# A nanobody against the helical surface of YhjQ

The nanobody covered a mostly helical face of YhjQ, a cysteine-rich bacterial protein. This surface paired an acidic stretch with a neighbouring patch of mixed charge near the C-terminus. All structures and binding effects described here were predicted by computation, and none was measured.

Target sequence: MSKYSSCLEACQECAVACQNCLYQMAGMESSNDCPKCCIECAEICEQAVRVLARDSRYAEQYCQLCAEICDWCAEQCGEHDHEHCKKCAEACRECAEECRKMVGAAA

Starting nanobody: QVQLQESGGGLVQAGGSLRLSCAASGNTSDIYEIGWYRQAPGKEREFVAAITRKGYTSYADSVKGRFTISRDNAKNTVYLQMNSLKPEDTAVYYCASSSLFYWGQGTQVTVSS

Residues were numbered sequentially along each chain, without an antibody numbering scheme. The target's acidic stretch included E68, D71 and E75, and its mixed patch held R93, E97, R100 and K101. Each design was compared with the parent sequence, meaning the best one up to that point.

## 1. Y32N

The CDR1 mutation Y32N was far inferior by the score and was dropped. The tyrosine had rested against target D71, W72 and E75, whereas the asparagine design could not be placed reliably. A small amide probably could not replace the ring's broad surface.

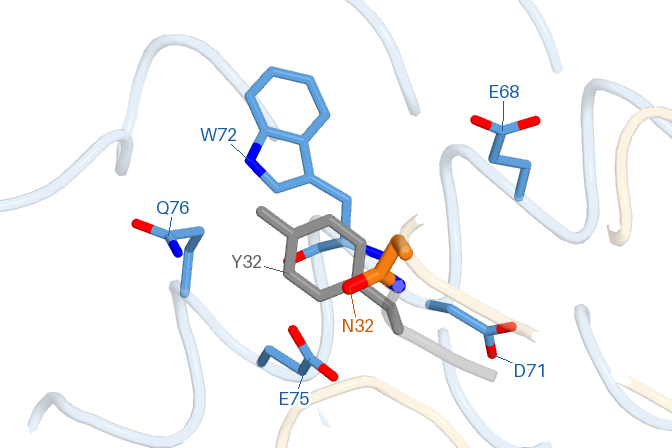
Y32N is shown near target D71, W72 and E75, with the old side chain gray, the new one orange and target residues blue. Here and below, any dashes link polar atoms that lie close in one sampled model; only those that persist from model to model count as bonds in the text.

## 2. S58F

With S58F in CDR2, the design was inferior by the score, and serine stayed. It had touched target E97, but phenylalanine gave no trustworthy binding geometry. A nonpolar ring may have been a poor match for this charged patch.

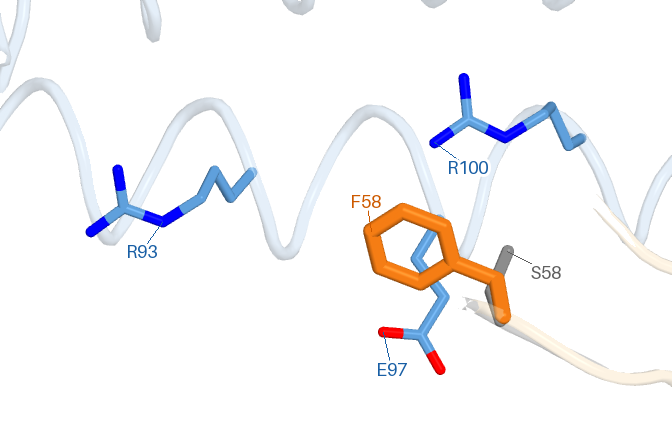
S58F is overlaid on the earlier design's pose beside target R93, E97 and R100.

## 3. E33S

E33S, in CDR1, was superior by the score and entered the parent sequence. The glutamate had lain against target R100 and D71, close to the latter's negative charge. Serine hydrogen-bonded to D71 instead, plausibly turning repulsion into attraction. Binder K54 also gained a salt bridge to target E79, binder S58 a hydrogen bond to target R100, and binder L100 a contact with target Q64.

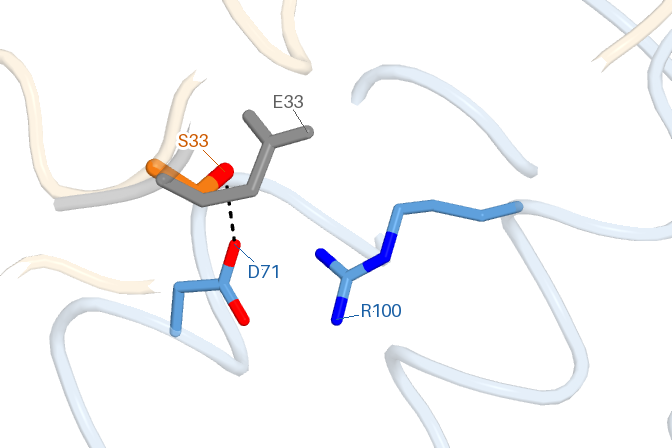
E33S is shown with target D71 and R100.

## 4. S99P

The CDR3 mutation S99P proved far inferior by the score and was discarded. Serine had only grazed target E68, so losing that contact hardly explained why the complex became uncertain. Proline may have restricted the loop's backbone unfavorably.

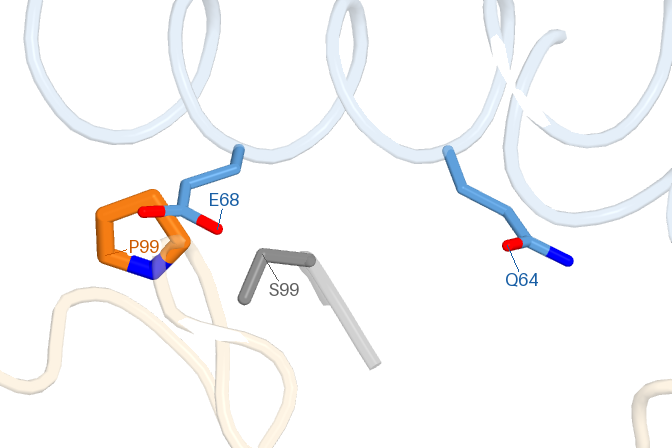
S99P is overlaid on the earlier design's pose near target Q64 and E68.

## 5. S98Y

S98Y, also in CDR3, came out far inferior by the score and was not kept. Serine had sat against target E68, while the tyrosine design had no dependable placement. The ring may have been hard to accommodate in this arrangement.

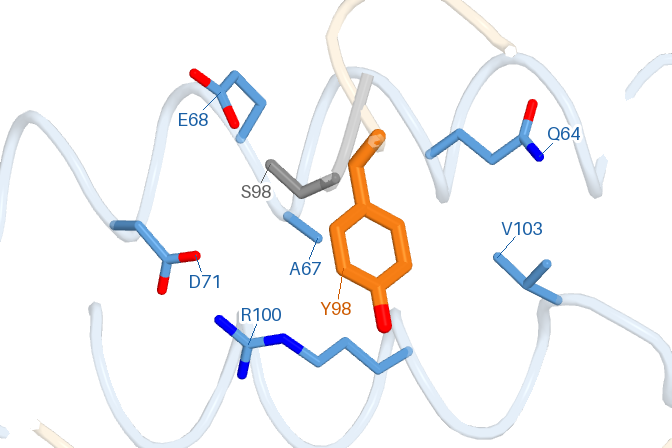
S98Y is shown among target Q64, E68, D71 and R100.

## 6. Y32H, S33D and L100H

Together, Y32H and S33D in CDR1 and L100H in CDR3 were far inferior by the score, and none was retained. The original residues had supplied the ring against target W72, the hydrogen bond to target D71 and a contact with target Q64, respectively. No reliable complex emerged. Aspartate could have restored repulsion with D71, but its effect was not isolated.

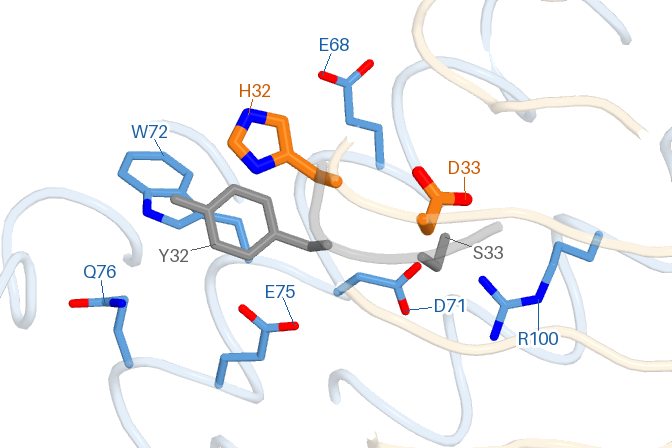
Y32H and S33D are shown near target D71, W72 and E75.

## 7. Y56R

In CDR2, Y56R was far inferior by the score, leaving the parent sequence unchanged. Tyrosine had lain against target R93, and with arginine the docking became uncertain. In this setting, the new positive charge may have been repelled by R93.

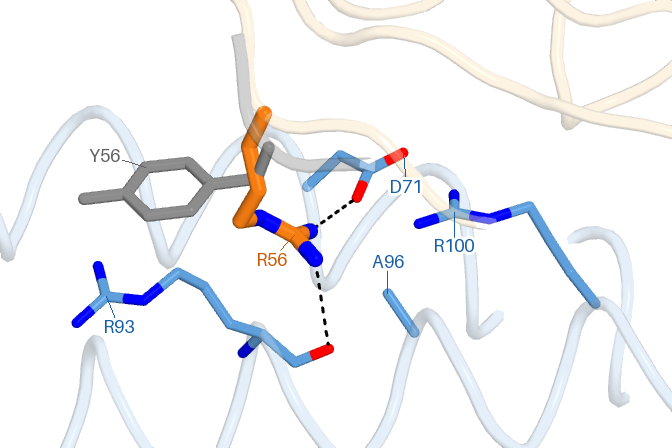
Y56R is shown near target D71, R93 and R100.

## 8. S99G

S99G in CDR3 was superior by the score and was carried forward. Serine had brushed target E68, and glycine only skimmed target Q64 and E68, but nearby binder F101 gained contact with E68. Extra backbone freedom may have let the loop settle, consistent with the result for proline.

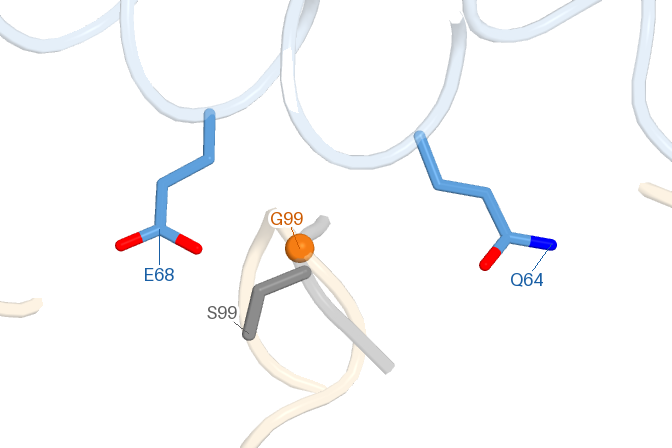
S99G is shown beside target Q64 and E68.

## 9. S98Y

Tested alongside G99, S98Y was far inferior by the score and was set aside. Tyrosine kept the serine's contact with target E68 and reached target R100, but the nanobody moved. Binder Y32 gained a hydrogen bond to target E75, while framework F47 lost its contact with target K101 and its backbone hydrogen bond to target V103. The gains apparently did not offset the cost of rearranging.

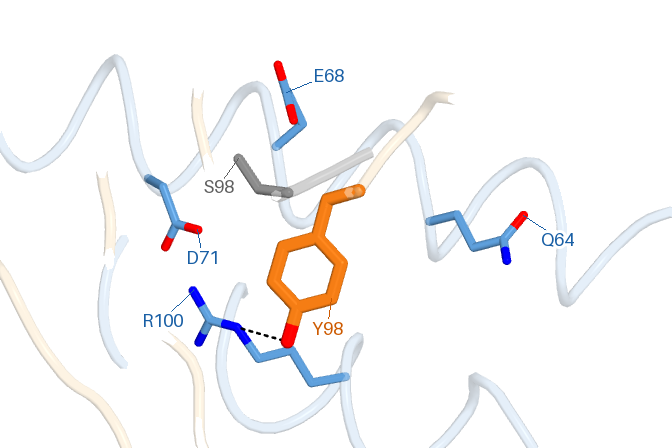
S98Y is shown with target Q64, E68, D71 and R100.

## 10. Y56S

The CDR2 mutation Y56S was inferior by the score, so tyrosine remained. Serine scarcely reached target R93, against which the ring had rested. The position seemed to need a longer side chain.

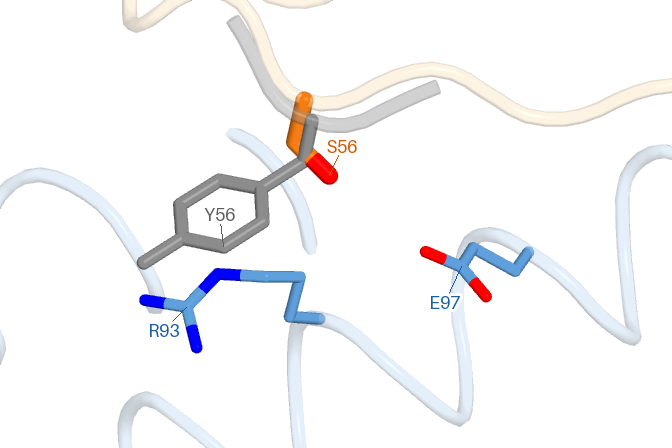
Y56S is shown near target R93 and E97.

## 11. Y59E, S98Q and G99R

A design combining Y59E in CDR2 with S98Q and G99R in CDR3 was far inferior by the score and was abandoned. Binder Y59 had been marginally in contact with target K101, S98 had met target E68, and G99 had skimmed target Q64 and E68. The new complex was too uncertain to interpret, and no single mutation could be blamed.

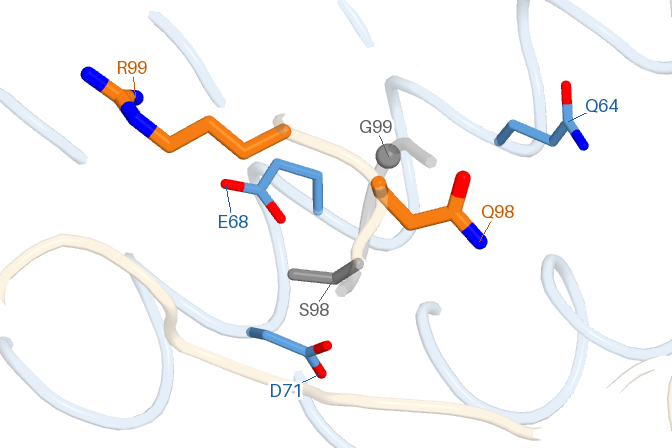
S98Q and G99R are shown near target Q64, E68 and D71.

## 12. Y56R

On the parent sequence containing G99, Y56R was far inferior by the score and was not adopted. The tyrosine's contact with target R93 again gave way to an unresolved binding geometry. Glycine in CDR3 was not enough to accommodate this arginine.

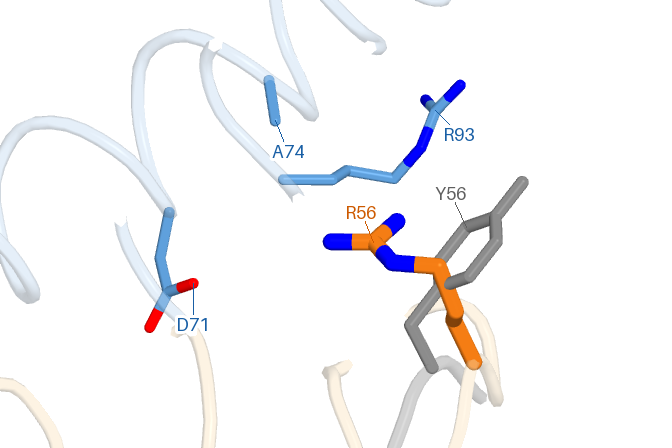
Y56R is shown with target D71, A74 and R93.

## 13. Y32N

Y32N, now with S33 and G99 present, was inferior by the score and was left out. Asparagine still touched target W72 but lost the tyrosine's contacts with target D71 and E75. Binder F47 also lost its backbone hydrogen bond to target V103. This supported the inference that the ring's breadth mattered.

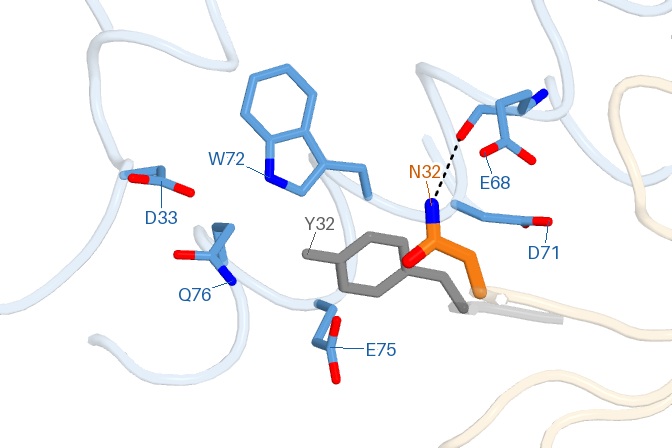
Y32N is shown beside target D71, W72 and E75.

## 14. S58Q

S58Q in CDR2 was superior by the score and joined the parent sequence. Glutamine preserved the serine's contact with target E97 and hydrogen bond to target R100, and added a hydrogen bond to the E97 backbone. Unlike phenylalanine, it offered both reach and polar groups, which probably suited this patch.

Elsewhere, binder S98 gained a hydrogen bond to target D71, and binder E44 left the like-charged target E60. The backbone hydrogen bond between binder F47 and target V103 was lost.

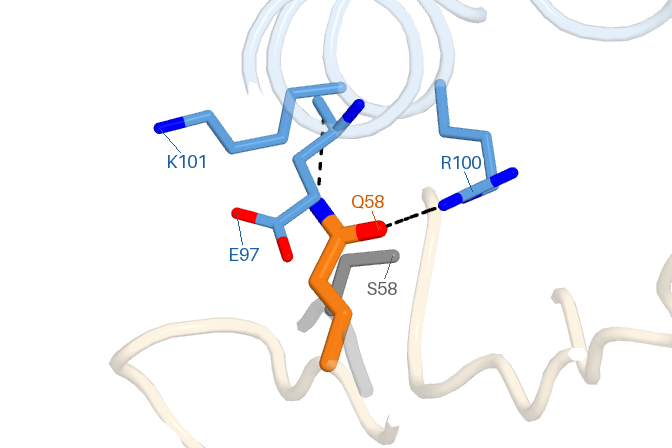
S58Q is shown with target E97, R100 and K101.

## 15. Y56R, S98Y and Y102T

The combination of Y56R in CDR2 with S98Y and Y102T in CDR3 was superior by the score, and all three were kept. As the nanobody repositioned, R56 retained the tyrosine's contact with target R93 and formed salt bridges with target D71 and E75, although it lay near the like-charged target R100. Y98 exchanged the serine's contacts with target E68 and D71 for target Q64 and R100. Neither residue at binder position 102 touched the target consistently.

Binder Y32 gained hydrogen bonds to target E68 and E75, while binder R53 lost its salt bridge to E75. Y56R and S98Y had each been far inferior alone, before Q58 was present. The new orientation may have accommodated both, but no one mutation could be credited.

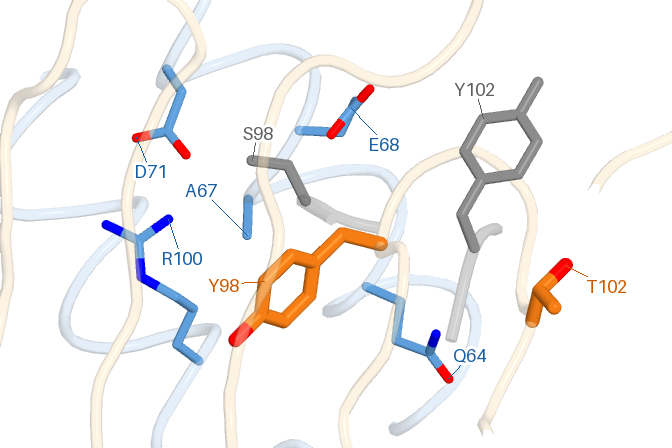
S98Y and Y102T are shown with target Q64, E68, D71 and R100.

## 16. Y98L

Y98L in CDR3 was about level by the score, and the parent sequence kept tyrosine. Leucine maintained the contacts with target Q64 and R100, reached target V103 and formed a backbone hydrogen bond to Q64. Binder R45 gained a salt bridge to target E60. Backbone hydrogen bonding to target E68 passed from binder Y32 and S33 to G99. These exchanges seemed to balance, suggesting that an aromatic ring was not essential here.

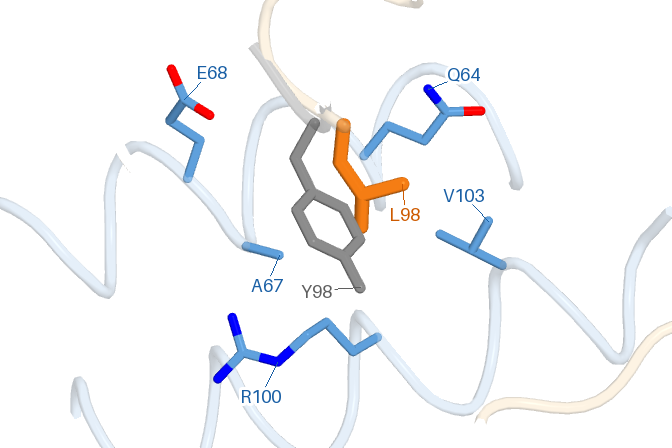
Y98L is shown near target Q64, R100 and V103.

## 17. A50W, R56E and G99N

A50W and R56E in CDR2, with G99N in CDR3, were far inferior by the score and were not retained. Tryptophan touched target R100 as alanine had, and asparagine met target E68 more fully than glycine. Glutamate formed a salt bridge with target R93 but gave up the arginine's bridges to target D71 and E75.

Binder Y32 and S33 lost their backbone hydrogen bonds to target E68, and binder T52 its hydrogen bond to target E75. Poorer pairing with the acidic stretch was a plausible cause, though the mutations were not separated.

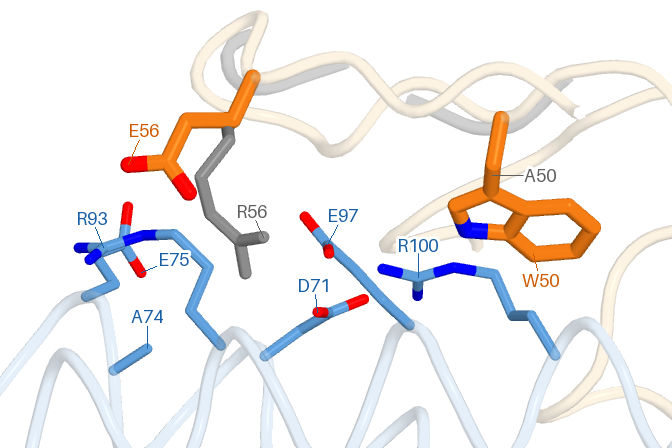
R56E and A50W are shown near target D71, E75, R93 and R100.

## The best design and the target's preferences

Design 15 was the best overall, carrying E33S, Y56R, S58Q, S98Y, S99G and Y102T. It was far superior to the starting nanobody by the score, and its interface was predicted with confidence.

Final nanobody: QVQLQESGGGLVQAGGSLRLSCAASGNTSDIYSIGWYRQAPGKEREFVAAITRKGRTQYADSVKGRFTISRDNAKNTVYLQMNSLKPEDTAVYYCASYGLFTWGQGTQVTVSS

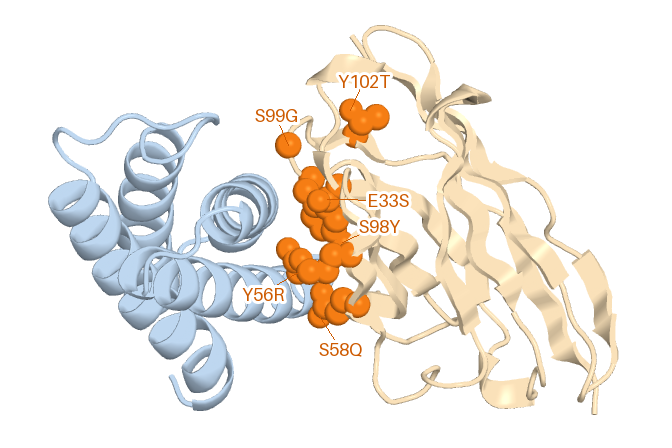
The whole final complex is shown with the target pale blue, the binder pale orange and side chains that differ from the start as orange spheres.

Along the target's acidic stretch, the predictions favored tyrosine at binder position 32, spanning target E68, D71, W72 and E75, and a small neutral hydrogen-bond donor at binder 33, facing D71. Binder T52 and K54 added polar links to target E75 and E79. In the mixed patch, they favored glutamine at binder 58, bridging target E97 and R100. Framework Y37, F47 and W103 covered target R100, K101 and V103. In CDR3, flexible glycine was preferred at 99.

Arginine at binder 56 and tyrosine at 98 were favored only together, in the presence of Q58 and T102, and leucine then served about equally at 98. The predictions argued against introducing R56 or Y98 alone, shrinking binder residues 32 or 56, placing an acid at 33, or using phenylalanine at 58 or proline at 99.